Q: The target is a bacterial copper efflux regulator of the MerR family, with this sequence: MTYFTIGKLSRALGIRPDTIRYYERNGLLPPPARSSAGYRTYGDADLERVRFIRKGQQLGFTLREIGSLLDLRASDTATTADVLAITESKINEATTRIDDLTRIKTALSALSAQCSIDIPIADCPILAHLASIPRGSPPGDGDPHAARAVKASI

The starting minibinder is: GPPGYTLAEYIEDIIQFVAEWISEEYVEKLKEVLAKVKTKEEAFNATLNFLEKNGLLSPELRSDFIKFFQ

In silico complex, binder last:
């Protein structure tokens, strides 16, 4: 049986010890066993469980949703319908994000196609577009995740 | 980090992490050093200083320690 200290688990997963403790506090990991020195120890099941949690977070599931998925996985009576209901919500969220990013890409491509090299900055169509603010909306943040700002502008 | 991550828990995690790299004799000395610190920042810096002073701070250990504790 393989035993991991929190340091070994962190290295194997590429995550910080405080994240592992956070999962414990949120009930996503069971209370760990203790070594003779009193240190927390983890097994292969804990490694697999953290990988499951991390993959769920990468797909946009909340910790509550991941907890529900873990409970469903351990259930003798759950069916795939229960998992599909949670998953369909995330698929719809992903579809919306793709549509938003597609609109951003299209808008930037159109603006870029209009921008000539060697014109005065005052004539730049990209800067002109960014300076146009819809009435009743605050200016958007220049954040790389600007899908939300494009929605606010449109 | 997350709320509720105490200094005591931070020190425990440092000790368990570093124990993979150094002898038990040095682990016990590090525990004595860390018993005196009052903040996570002090624990972080004291650990690096201890490891460097004793010739135990390889580039790999430095990189991993910073990655997981800074």
């Amino acid at each position: 049986m393989t035993y991991f200290t929190i340091g070994k688990l962190s290295r194997a997963l590429g995550i910080r010890p405080d994240t592992i403790r956070y999962y414990e506090r949120n009930g996503l990991l069971p209370p760990p066993a203790r070594s003779s020195a009193g240190y927390r120890t983890y097994g292969d099941a804990d490694l697999e469980r953290v990988r499951f949690i991390r993959k769920g977070q990468q797909l946009g599931f909340t910790l509550r949703e991941i907890g529900s998925l873990l409970d469903l996985r351990a259930s003798d009576t759950a069916t795939t319908a229960d998992v599909l209901a949670i998953t369909e919500s995330k698929i719809n969220e992903a579809t919306t994000r793709i549509d938003d990013l597609t609109r951003i890409k299209t808008a930037l491509s159109a603006l870029s196609a209009q921008c000539s090299i060697d014109i005065p900055i005052a004539d730049c169509p990209i800067l002109a577009h960014l300076a146009s603010i819809p009435r009743g909306s605050p200016p958007g943040d220049g954040d790389p995740h600007a899908a939300r700002a494009v929605k606010a502008s449109i | 980090g997350p709320p509720g991550y105490t200094l005591a828990e931070y020190i425990e995690d440092i000790i368990q992490f570093v124990a993979e790299w150094i002898s038990e004799e040095y682990v016990e000395k590090l525990k004595e050093v860390l018993a005196k610190v009052k903040t996570k920042e002090e624990a972080f810096n004291a650990t690096l200083n201890f490891l460097e002073k004793n010739g135990l701070l390889s580039p790999e250990l430095r990189s991993d320690f910073i990655k997981f504790f800074q």

A: Every structure and binding outcome discussed here is a computed prediction, not a laboratory measurement.

Q: What does E20K do, reversing a charge in the binder's first helix?

A: The starting design has no reliable placement on the target, so E20 has no known partner. With lysine, predicted affinity is lower, and the placement remains uncertain. A positive charge may be unwelcome here, but no contacts show why. The starting design stays the running best.

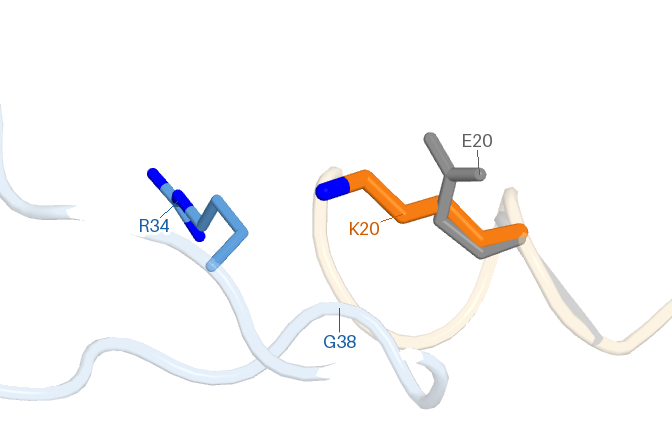
E20K near target R34 and G38, with the old binder laid onto the new pose; in close-ups the old side chain is gray, the new one orange and the target's residues blue. The close-ups each come from a single predicted structure, whose polar contacts are dashed; the text follows the consensus of the predictions, so the two can differ.

Q: What about K67R, which trades one positive side chain for another in the binder's fourth helix?

A: K67 has no contacts that can be trusted, and predicted affinity is about the same with arginine. The binder still finds no definite position, and the substitution is not kept.

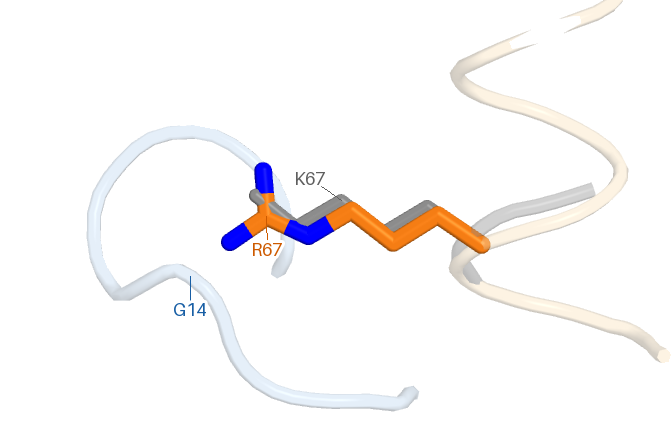
K67R on the binder, shown with target G14.

Q: F17L replaces an aromatic ring in the first helix with a smaller hydrophobic side chain. How does it fare?

A: What F17 touches is also unclear at this stage. The variant leaves predicted affinity essentially unchanged and has no dependable pose either, so it says little about what this position needs. F17 stays.

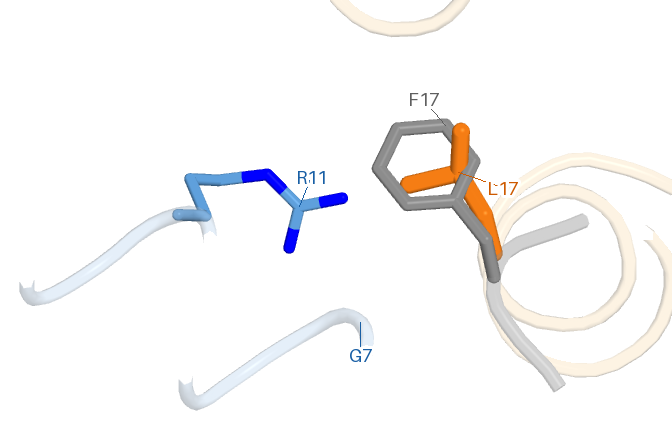
F17L beside target G7 and R11.

Q: And F68Q, a polar amide in place of a ring in the fourth helix?

A: No partner can be assigned to F68 in the starting design. Predicted affinity comes out lower, and Q68 cannot be placed with confidence. The loss of hydrophobic surface might matter to the interface or to the binder's own fold. The substitution is dropped.

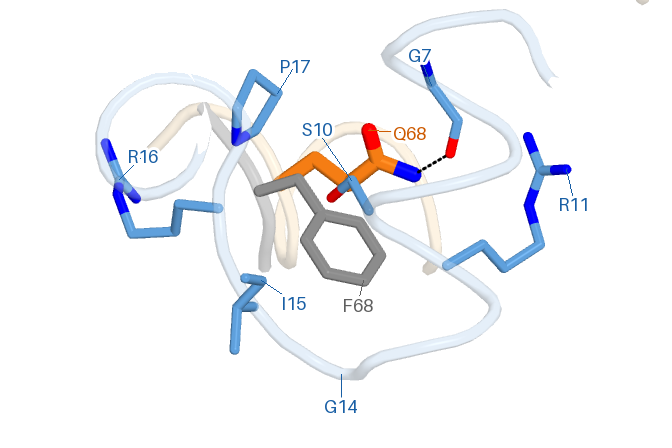
F68Q with the target's G7, S10, R11 and the stretch from G14 to P17.

Q: Y5H lies in the binder's opening loop. What happens with the smaller, more polar ring?

A: The contacts of Y5 are unresolved too. Histidine gives lower predicted affinity, with no settled pose to explain the difference, so tyrosine is retained.

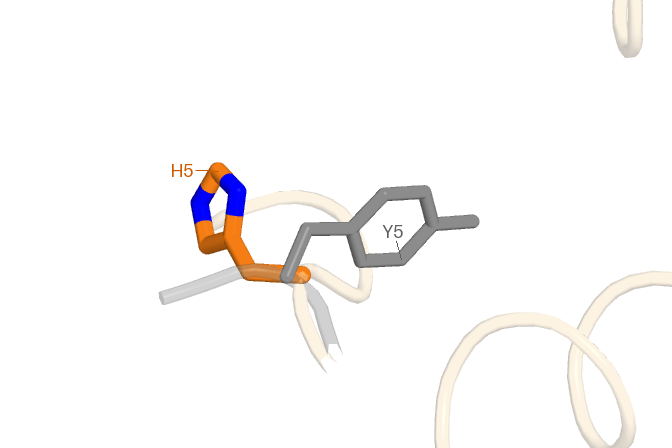
Y5H, with the old binder laid onto the new pose and no target residue close enough to draw.

Q: How about P3D+Q16D+F68E+Q70R? That puts charges in the binder's opening loop, first helix, fourth helix and tail.

A: None of the original residues has an established partner. For the combination, predicted affinity is lower and the docking is still ambiguous. It removes the F68 ring, as F68Q does, but the decline cannot be pinned on any one substitution. None is carried forward.

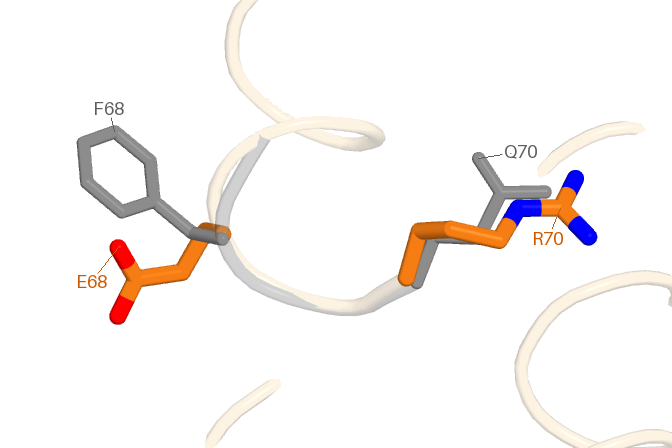
F68E and Q70R, with the old binder laid onto the new pose and no target residue near enough to show.

Q: What does F68T do, with its short, branched side chain and hydroxyl group?

A: The comparison is again with a phenylalanine whose contacts are unknown. Predicted affinity is lower, and the variant has no trustworthy pose. Like glutamine, threonine may offer too little nonpolar surface. The starting design remains the running best.

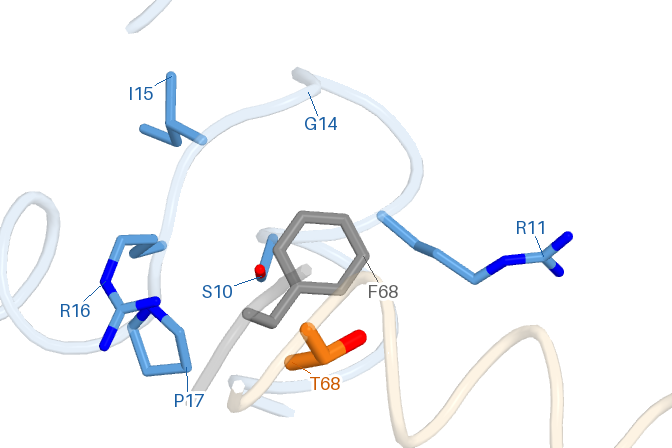
F68T alongside target S10, R11 and G14 through P17.

Q: E20D keeps the negative charge in the first helix and shortens the side chain by one carbon. What is the result?

A: E20 has no defined contacts. With aspartate, predicted affinity is higher, and the binder now takes a credible position on the target. D20 forms a hydrogen bond to target T5 and rests against target K8. The shorter acid plausibly holds its carboxylate at a better distance from the threonine, and a neighboring lysine would also help explain why K20 fares poorly. E20D becomes the running best.

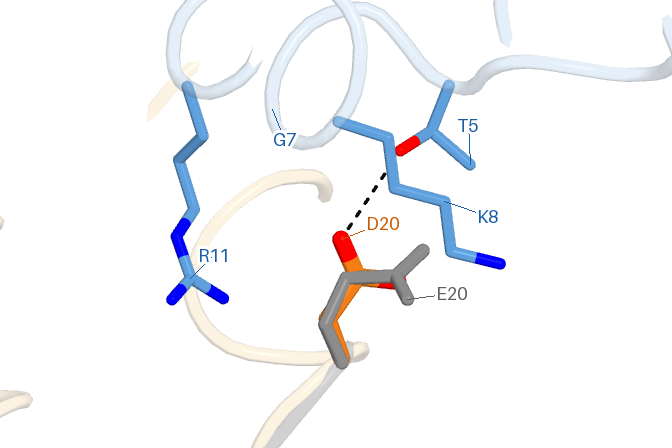
E20D among target T5, G7, K8 and R11.

Q: On that background, what does F68N change?

A: In the running best, F68 lies against target S10, R11, G14 and I15, where a helix turns into a loop. Asparagine makes predicted affinity lower, and the pose becomes uncertain again. A broad ring can cover the exposed backbone around a glycine and the nonpolar parts of nearby side chains, which a small amide probably cannot. That reading fits the other polar replacements at position 68 as well. F68 stays.

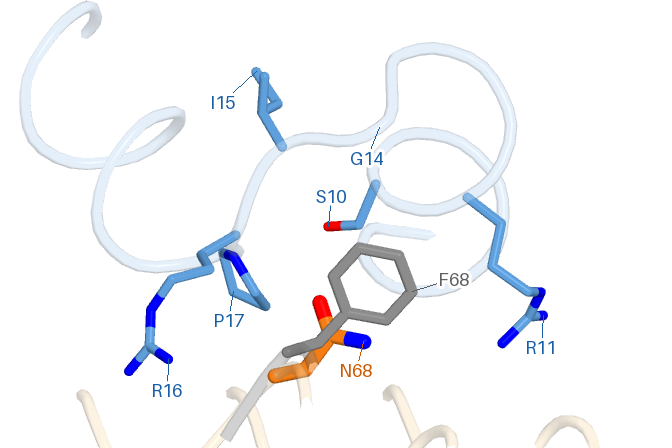
F68N with target S10, R11, G14, I15, R16 and P17.

Q: E12W puts a large aromatic group in the binder's first helix. What does it replace, and to what effect?

A: E12 makes salt bridges with target R21 and R34. Predicted affinity is far lower for this variant, which has no reliable pose. Tryptophan can stack against arginine but cannot balance its charge, so losing the salt bridges is a likely cause, perhaps compounded by the added bulk. The glutamate is kept.

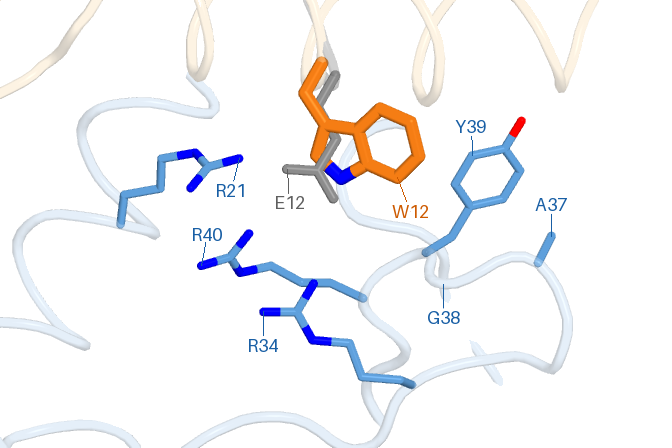
E12W near target R21, R34 and A37 through R40.

Q: What about W21F, a smaller aromatic group at the end of the same helix?

A: The binder's W21 leans on target R11. Predicted affinity is higher with phenylalanine, which leans on the same arginine. The smaller ring may fit more easily, though the unchanged contact does not explain the gain. W21F joins E20D in the running best.

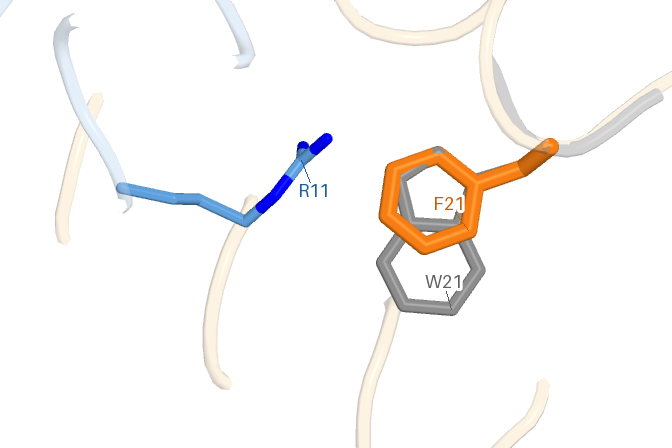
W21F next to target R11.

Q: Q16E turns an amide in the first helix into an acid of nearly the same shape. How does that go?

A: Q16 sits against target I6 and Y39. The substitution yields higher predicted affinity. E16 keeps the contact with Y39, forms salt bridges with target R34 and R40, and accepts a hydrogen bond from the backbone of R40. The charge probably lets it engage this arginine-rich loop as neutral glutamine cannot.

Other contacts shift too. Binder D13 gains a salt bridge to target R40, binder E24 a hydrogen bond to target Y39, and binder D64 a contact with target R11. Meanwhile binder F17 loses touch with target R11, and binder D20 with target K8. Q16E is added to the running best.

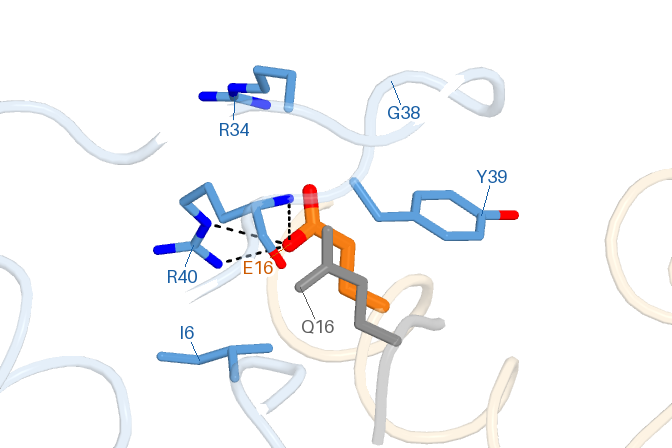
Q16E with target I6, R34, G38, Y39 and R40.

Q: And E16D, the shorter acid at that position?

A: It replaces the glutamate that pairs with target R34 and R40, touches Y39 and bonds to the R40 backbone. Here predicted affinity is far lower. D16 lies against target T5, I6 and Y39 and hydrogen-bonds to the backbone of I6, but the salt bridges are gone. The position seems to need both charge and reach: glutamine has only the reach, and aspartate only the charge. The same shortening that helps at binder position 20 hurts here, so E16 stays.

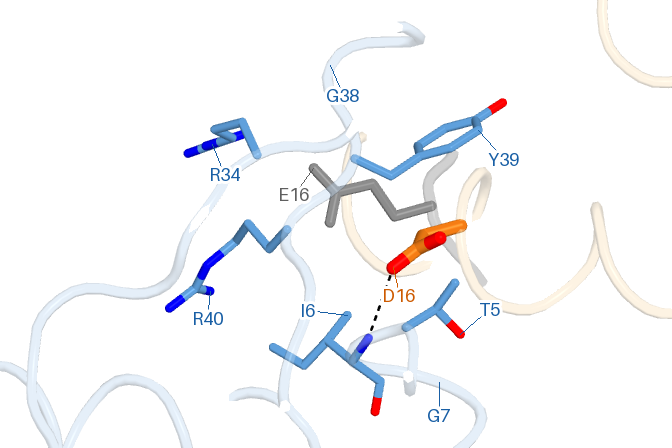
E16D shown with target T5, I6, G7, R34 and G38 through R40.

Q: What does Q70R do at the binder's C terminus?

A: Q70 hydrogen-bonds to target R16 through its own backbone. Predicted affinity is about level with the running best. R70 makes the same bond, and a backbone interaction would be expected to depend little on the side chain. The substitution is not adopted.

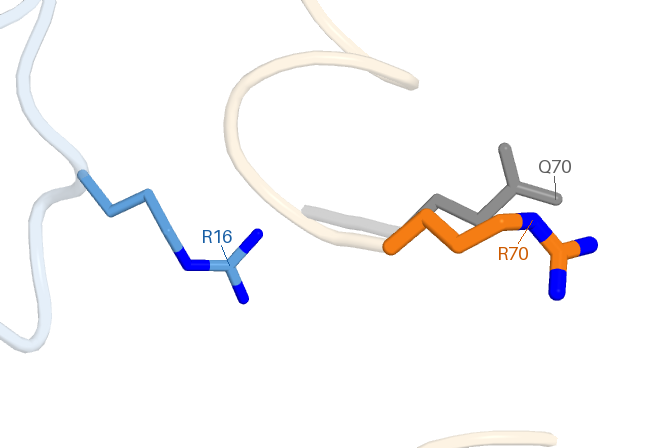
Q70R beside target R16.

Q: E9L+E12Q+E16N+E24Q neutralizes glutamates in the binder's first and second helices. What are they doing, and how does the variant compare?

A: E9 lies along target R21 and forms salt bridges with R21 and R25. E12 pairs with target R21 and R34, while E16 holds target R34, Y39 and R40. E24 hydrogen-bonds to target Y39.

Predicted affinity is far lower, and the binder no longer has a convincing placement. Amides can still form hydrogen bonds, but neither they nor leucine offset the arginines' positive charge. This suggests that the acids matter as a group, although their separate shares cannot be told apart. The running best is unchanged.

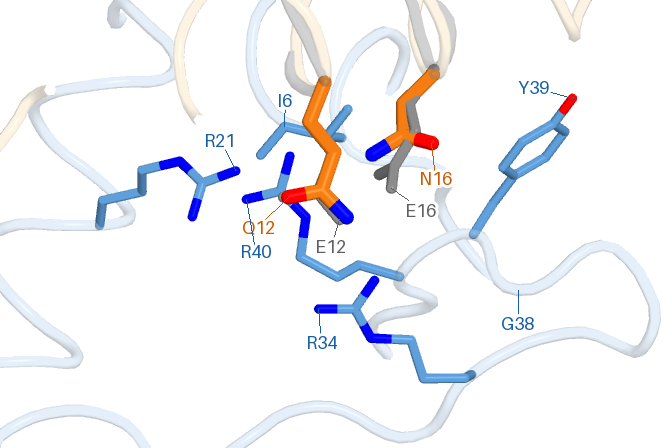
E16N and E12Q with target I6, R21, R34 and G38 through R40, the variant laid onto the earlier design's pose.

Q: What about P2Y+E9D+I14L+D64L, spread over the binder's opening loop, first helix and fourth helix?

A: P2 only grazes target D18, and E9 has its contact with target R21 and its salt bridges to R21 and R25. I14 makes no consistent contact with the target, and D64 rests against target R11.

Together, the substitutions give higher predicted affinity. Y2 lies against target D18 and Y22, D9 preserves the glutamate's contacts, L14 still has no regular partner, and L64 stays against target R11. The backbone of binder G1 gains a hydrogen bond to target D18, while binder F17 and D20 return to target R11 and K8, respectively. Tyrosine may cover more surface than proline, and leucine may suit the arginine's hydrocarbon stem, but no variant isolates either effect. The whole set enters the running best.

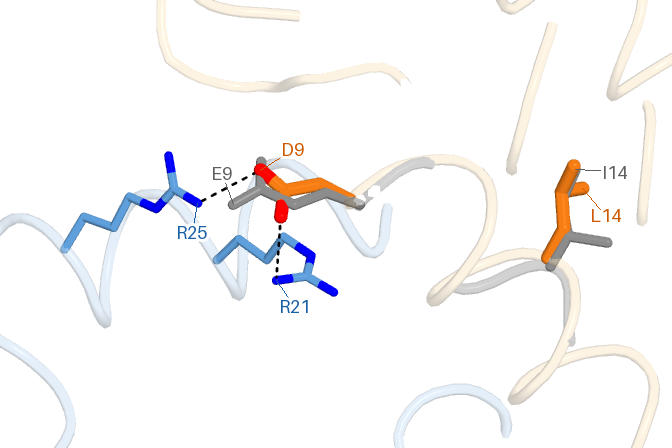
E9D and I14L, drawn with target R21 and R25.

Q: Which design is best overall?

A: The one carrying P2Y+E9D+I14L+Q16E+E20D+W21F+D64L. Its predicted affinity is far higher than that of the starting design, and its interface is modelled with confidence.

Its sequence is: GYPGYTLADYIEDLIEFVADFISEEYVEKLKEVLAKVKTKEEAFNATLNFLEKNGLLSPELRSLFIKFFQ

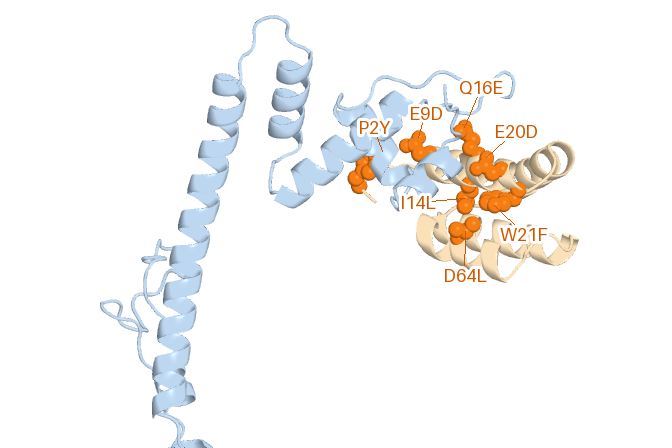
The whole final complex, with the target pale blue, the binder pale orange and the side chains that differ from the start as orange spheres.

Q: So what does this target want from a binder?

A: The predictions favor a helix with an acidic face set against the target's arginines. Binder D9, E12, D13 and E16 together form salt bridges with target R21, R25, R34 and R40. Either acid makes the bridges at position 9, but position 16 favors the longer glutamate. Position 20 favors the shorter aspartate, which in the final model hydrogen-bonds to target T5, touches K8 and pairs with R11. Binder A19 and E24 add contacts with target Y39.

Beside the acids, the predictions favor hydrophobic cover. Binder F68 spans target S10, R11, G14, I15 and P17, and binder F69 also meets P17. Binder F17, F21 and L64 gather around target R11, with phenylalanine preferred to tryptophan at position 21. In the opening loop, binder Y2 lies on target D18 and Y22, and binder Y5 on target D18 and R21.

The changes to avoid, judging by predicted affinity, are neutralizing the acidic face, shortening E16, and putting tryptophan at position 12, lysine at 20, histidine at 5 or a polar side chain at 68.